Designing a minibinder against a Blautia HicB family antitoxin

The target was a type II toxin-antitoxin system HicB family antitoxin from Blautia, possibly a single domain of it: MSKNIGYYMNLHYLFLVAGNNEEGYVASAIDLTGCLTCGDTMEELMKNIQDAKREWLEAAMEMGLEIPEPLNL

Starting minibinder: NENEPISEEEKQRLLAEARREIREEAEPPGGSRVVQFKSNAIAAAYLLEIYGSVEEVARVVEGRIASGRASEKQARLLRKLLRLARRMR

The two are predicted to dock like this:
Amino acid sequence: MSKNIGYYMNLHYLFLVAGNNEEGYVASAIDLTGCLTCGDTMEELMKNIQDAKREWLEAAMEMGLEIPEPLNL
Amino acid sequence: NENEPISEEEKQRLLAEARREIREEAEPPGGSRVVQFKSNAIAAAYLLEIYGSVEEVARVVEGRIASGRASEKQARLLRKLLRLARRMR
């Protein structure tokens, strides 16, 4: 009845990225506290961002937490 | 000195820069989902801001490393970010 995982996965959550190709990358979601992932390349990071977003959302839904929606930028 | 505390004034300067970089990367509507910060110091300041404490940043960083989900390269970067956050507390 409520918004499901598919709804949230289609939202454009913003990820803050640190690093570069030489030292690797770390990404953390602005609105999903604790949603953090890494990659050795930007390509790997982007793939891992999708996995991290899904994991966070699934956990939040299982726990009954209110899920914030991304800021309108 | 990599262990020297960063002043509150410098922390606020780094946070102001982080907010500016977030605004600039969001210029293309709907197109960008990532903002790559210009420096690890800026990134660390903002991580500290969004997580609320050094303890929370440490929990997430150290948890990621301990779980084995970080390559050697990624672990070094995570530790660098945590060290920077500790200097800002």

All structures and binding outcomes described here were predicted by computer, and none came from an assay.

The first round made the edit p.Tyr51Thr in the binder's second helix, and the predicted result was a large loss of binding. Tyr51 had hydrogen-bonded to target Ser28 and the Gly34 backbone while lying against Thr33 and Gly34. Threonine kept no stable contact, probably because its hydroxyl sits on too short a side chain. The starting design remained the parent sequence.

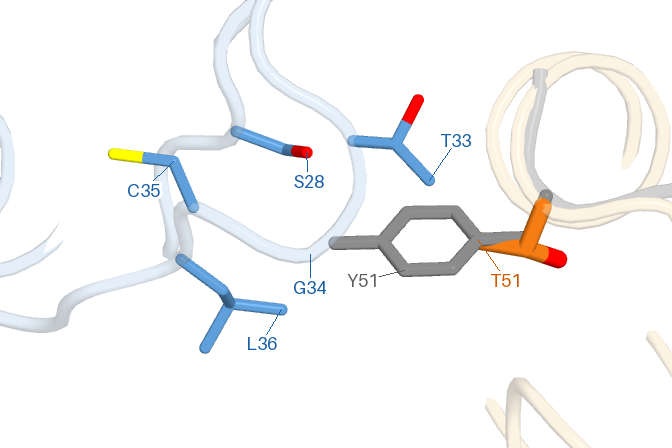
Binder edit p.Tyr51Thr near target Ser28, Thr33 and Gly34, with the old side chain gray, the new one orange and target residues blue. In every panel, a dashed line is a polar contact in that particular model; a bond that most other predictions lack is treated as absent in the text.

The p.Tyr51Arg variant, modelled with the target, appeared to bind far more weakly and was dropped. Arginine still hydrogen-bonded to target Ser28 but lost the contacts with Thr33 and Gly34. Reach alone therefore seemed insufficient, and the flat tyrosine ring probably mattered too.

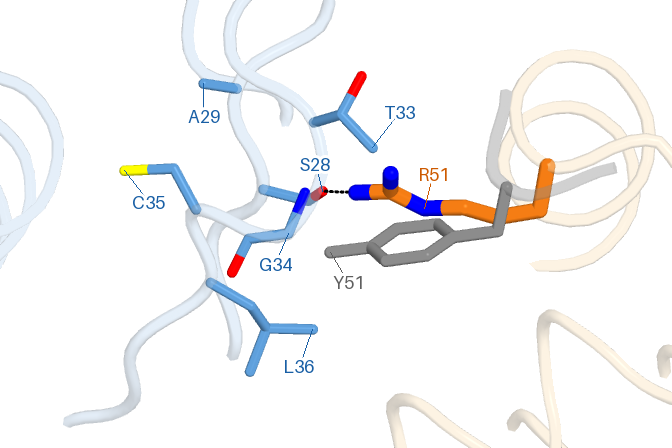
Edit p.Tyr51Arg beside target Ser28, Thr33 and Gly34.

With p.Leu77Tyr, in the fourth helix, predicted affinity went down, so leucine stayed. It had rested on target Glu23, Gly24, Tyr25 and Val26. Tyrosine exchanged Gly24 and Tyr25 for Ala18 and Gly19, hydrogen-bonding to the latter's backbone, while binder Asn40 lost its bond to target Glu23. The larger ring may have disturbed its neighbours.

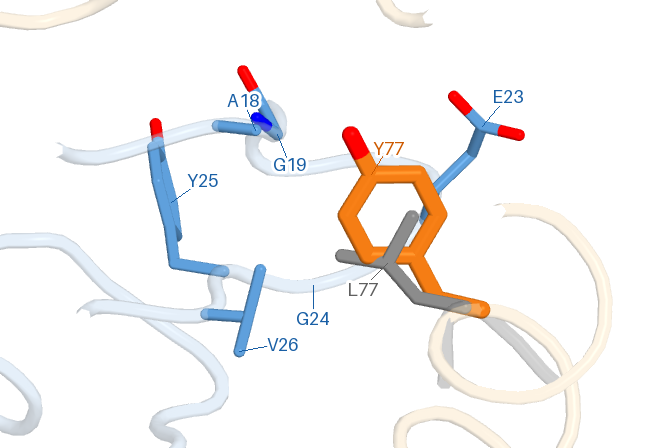
Edit p.Leu77Tyr among target Ala18, Gly19 and Glu23 to Val26.

The edit p.Pro29Ile, in the first strand, was predicted to leave the binder better able to bind. Proline had made no lasting contact, whereas isoleucine leaned on target Met46, a plausible gain from pairing two hydrophobic side chains. The backbone of binder Gly31 also gained a hydrogen bond to target Lys53. This variant became the parent sequence.

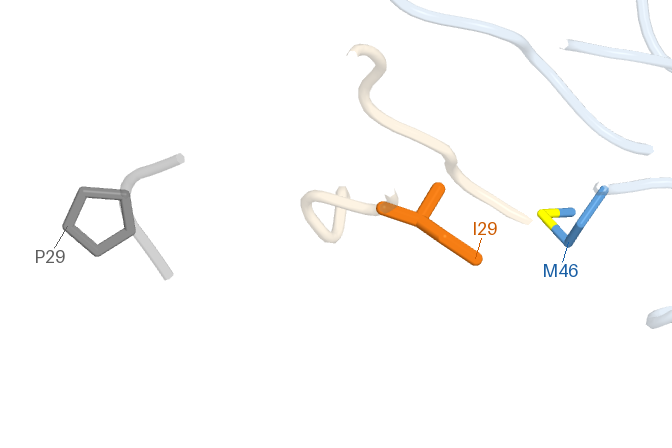
Edit p.Pro29Ile near target Met46, with the old binder laid onto the new pose.

Swapping in p.Pro28Leu, p.Val61Phe and p.Gln74Thr left an about equally good binder in the model. Leu28 and Phe61 reached target His12 and Leu36, respectively, from previously idle positions. In the fourth helix, Thr74 touched target Gly24 and Cys38 but lacked glutamine's hydrogen bond to Asp40. Gains and losses may have cancelled, and none of the edits was kept.

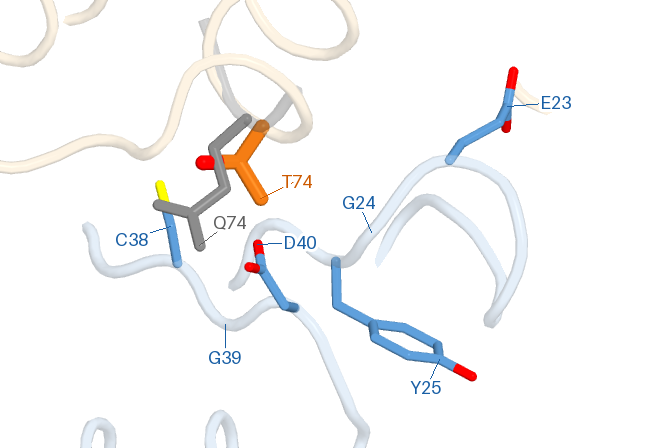
Edit p.Gln74Thr from this combination, near target Gly24, Cys38 and Asp40.

The computed outcome of p.Gln74Thr alone was essentially no change. Threonine kept glutamine's packing against target Cys38 and Gly39 and added Gly24, suggesting that the lost bond to Asp40 was dispensable. The parent sequence retained Gln74.

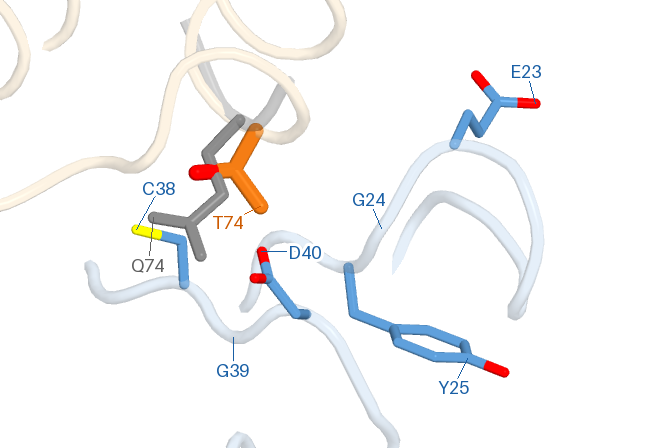
Edit p.Gln74Thr alone, beside target Gly24, Cys38, Gly39 and Asp40.

The variant combining p.Gly30Glu, p.Ser32Glu and p.Arg64Tyr was modelled as a stronger binder. Glu30, in a loop, met target Met46, which glycine had not. In the second strand, Glu32 kept serine's contact with target Phe15, replaced a hydrogen bond to Lys53 with a salt bridge, and added hydrogen bonds to Gln50 and the Tyr13 backbone. In the third helix, Tyr64 preserved arginine's contacts along target Leu36, Thr37 and Cys38 and added a hydrogen bond to the Cys38 backbone. The credit could not be divided, and all three edits entered the parent sequence.

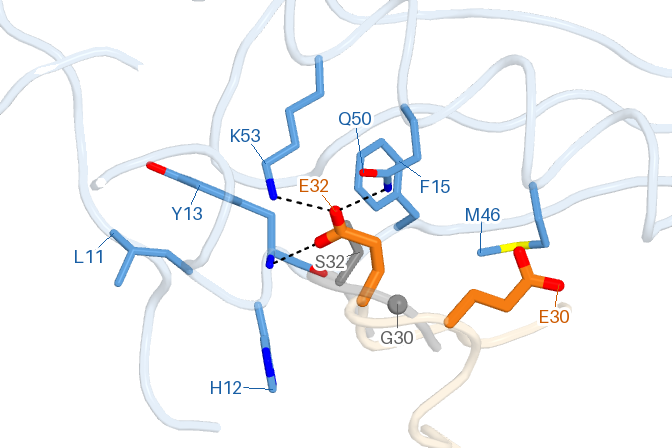
Edits p.Ser32Glu and p.Gly30Glu near target Tyr13, Phe15, Met46, Gln50 and Lys53.

With p.Ala16Ser, p.Gln36Asn and p.Phe37Pro, predicted affinity stayed about the same. Position 16, in the first helix, was out of contact either way. Pro37, just past the second strand, still touched target Leu16 but, having no amide hydrogen, lost the backbone bond to Val17. Asn36 hydrogen-bonded to the Val17 backbone where glutamine had bonded to that of Gly19, perhaps compensating. The edits were not carried forward.

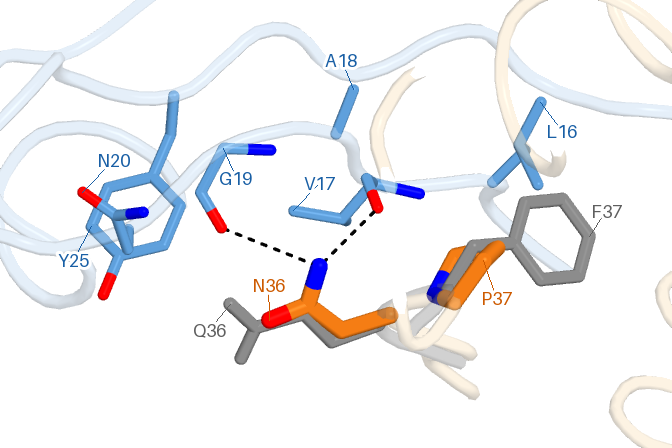
Edits p.Gln36Asn and p.Phe37Pro beside target Leu16, Val17 and Gly19.

The edit p.Glu32Met was expected to leave the binder less able to bind and was discarded. Methionine lay against target Met46, Ile49 and Gln50, giving up glutamate's hydrogen bonds and its salt bridge with Lys53. Hydrophobic contact apparently could not replace those polar interactions.

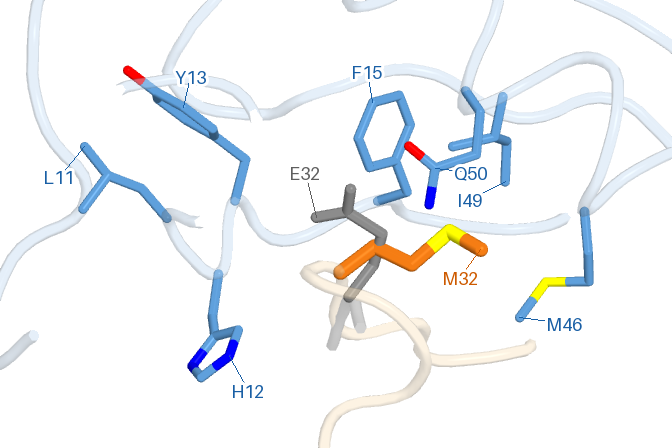
Edit p.Glu32Met near target Tyr13, Met46, Ile49 and Gln50.

Introducing p.Glu30Gly, p.Glu32Ser and p.Phe37Met gave a much weaker binder in the model. Gly30 no longer reached target Met46, and Ser32 held on to Phe15 and Gln50 but lost Lys53 and Tyr13. Met37 made the same contacts as phenylalanine. The contacts pointed to the missing glutamates, though an effect of methionine could not be excluded. The parent sequence was unchanged.

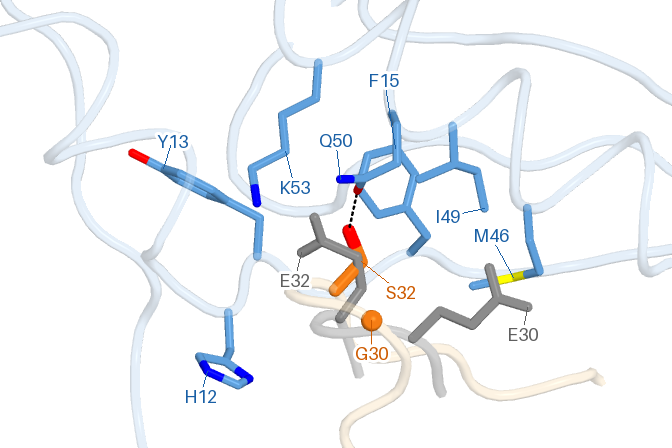
Edits p.Glu32Ser and p.Glu30Gly near target Tyr13, Phe15, Met46, Gln50 and Lys53.

The predicted outcome of p.Ile29Ala was a loss of binding. Alanine fell short of target Met46, and neighbouring binder Glu30 lost that contact too. Since neither proline nor alanine reached Met46, isoleucine's hydrophobic bulk seemed to be what helped, and it was retained.

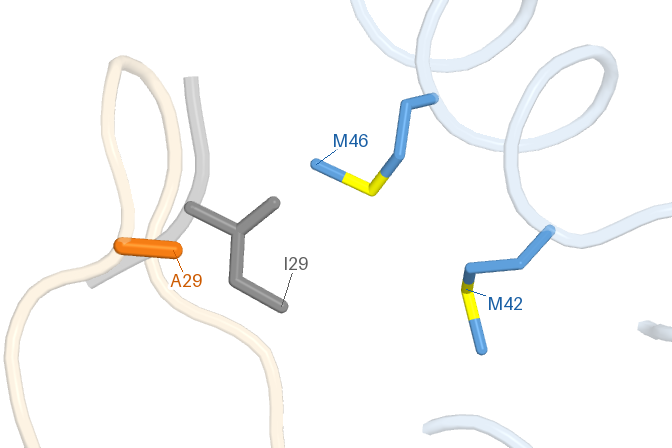
Edit p.Ile29Ala near target Met42 and Met46.

The p.Arg33Gln variant, modelled in the complex, seemed about the same as a binder and was not adopted. Like arginine, glutamine at this second-strand position made backbone hydrogen bonds with target Tyr13 and Phe15 and touched Leu14. An added contact with Leu73 brought no evident benefit.

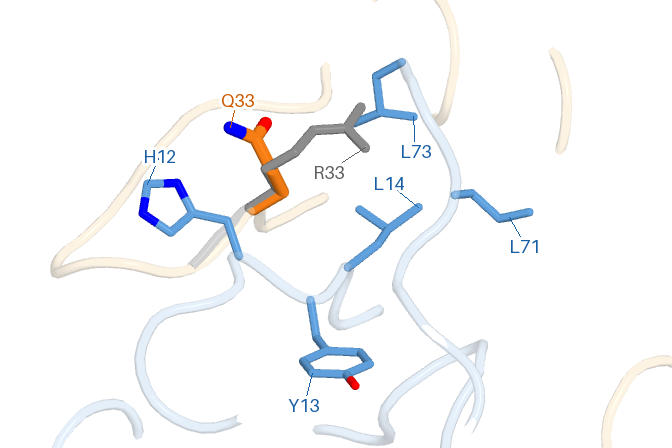
Edit p.Arg33Gln near target Tyr13, Leu14 and Leu73.

For p.Gln36Ala, predicted affinity was about unchanged. Glutamine had rested on target Val17 and hydrogen-bonded to the Gly19 backbone, while alanine only grazed Val17. This side chain apparently contributed little, although the parent sequence kept it.

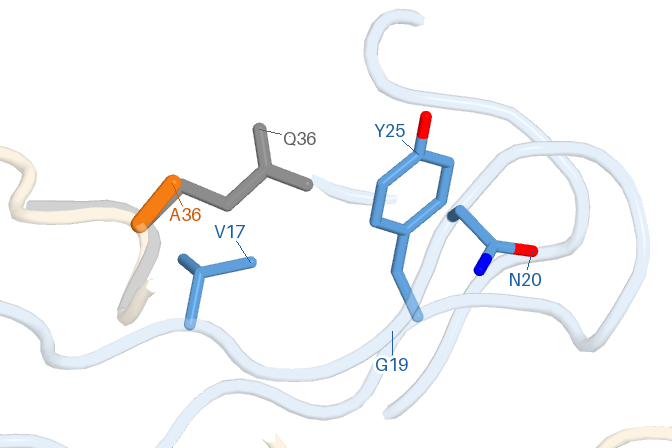
Edit p.Gln36Ala beside target Val17 and Gly19.

Together, p.Glu32Arg, p.Ile50Leu and p.Val60Leu were predicted to make the binder less able to bind and were set aside. Leu50, in the second helix, still touched target Ile30, and Leu60, in the third, still touched Gly34 and Leu36. Arg32 lay against target Met46 and Gln50 without glutamate's polar bonds, and binder Ile29 and Glu30 both lost Met46. A positive charge near target Lys53 was a plausible cause, though it was not tested alone.

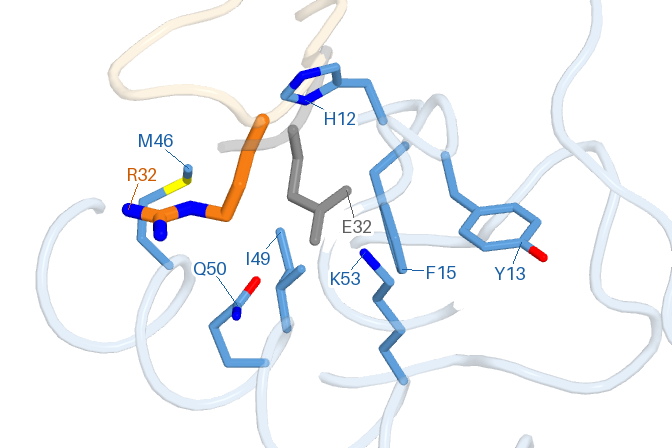
Edit p.Glu32Arg near target Met46, Gln50 and Lys53.

Swapping in p.Arg33Glu left a binder of about equal predicted strength, so arginine stayed. Despite the reversed charge, the backbone bonds to target Tyr13 and Phe15 and the contact with Leu14 persisted, joined by one with Leu73. Charge seemed unimportant here.

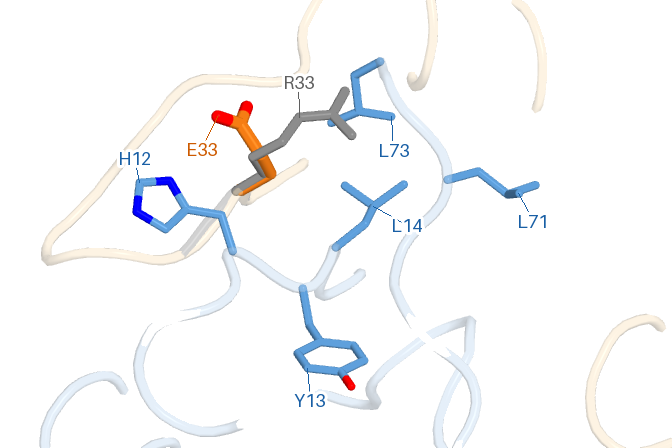
Edit p.Arg33Glu near target Tyr13, Leu14 and Leu73.

The computed outcome of p.Arg33Phe was no appreciable change, and the edit was not kept. The ring added target His12 and Leu73 to the existing Leu14 contact, and the backbone bonds held. With basic, neutral, acidic and aromatic residues faring alike, position 33 probably worked mainly through its backbone.

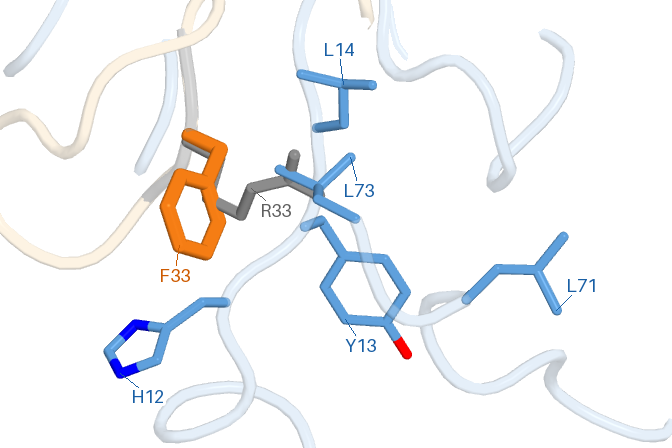
Edit p.Arg33Phe near target His12, Leu14 and Leu73.

The variant carrying p.Phe37Met, p.Tyr64Asp and p.Leu81Ala was modelled as a far weaker binder and was dropped. Met37 again preserved phenylalanine's contacts. Asp64 kept only target Leu36, losing the packing and hydrogen bonds at Thr37 and Cys38, while Ala81, in the fourth helix, lost leucine's hold on target Ala18 and Val26. Shortening these two side chains probably removed useful contact, but no edit could be blamed individually.

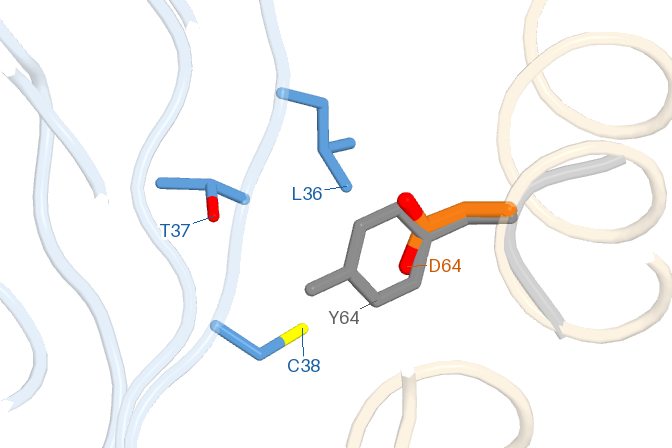
Edit p.Tyr64Asp beside target Leu36, Thr37 and Cys38.

The best design overall was the parent sequence from round seven, carrying p.Pro29Ile, p.Gly30Glu, p.Ser32Glu and p.Arg64Tyr. It was predicted to bind far better than the starting design, with a confidently modelled interface.

Final minibinder: NENEPISEEEKQRLLAEARREIREEAEPIEGERVVQFKSNAIAAAYLLEIYGSVEEVARVVEGYIASGRASEKQARLLRKLLRLARRMR

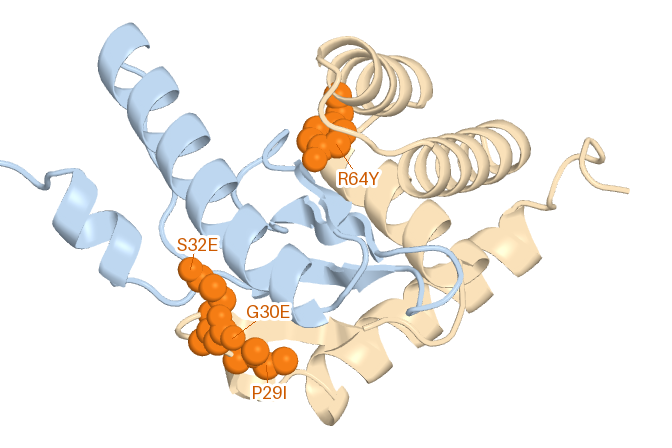
The whole final complex, with the target pale blue, the binder pale orange and side chains that differ from the start as orange spheres.

The predictions favored a binder whose second strand paired, through the backbones of residues 33 and 35 and adjoining residue 37, with target Tyr13, Phe15 and Val17. Beside that strand, they favored a sizeable hydrophobic residue at binder position 29 for target Met46, and glutamate at 32 for target Lys53, Gln50 and Tyr13. On the binder's helices, they favored Tyr51 against target Ser28, Thr33 and Gly34, and Leu77 against target Glu23 to Val26. Binder Glu30 on target Met46, Tyr64 along Leu36 to Cys38, and Leu81 on Ala18 and Val26 also looked useful, although these were changed only in combinations.

Binder positions 33, 36 and 74 tolerated the side chains tried, so extra contacts there offered little. The predictions argued most strongly against replacing Tyr51 with threonine or arginine, and also against alanine at 29, methionine at 32 and tyrosine at 77. Less certainly, they disfavored a positive charge at 32 and short side chains at 64 and 81.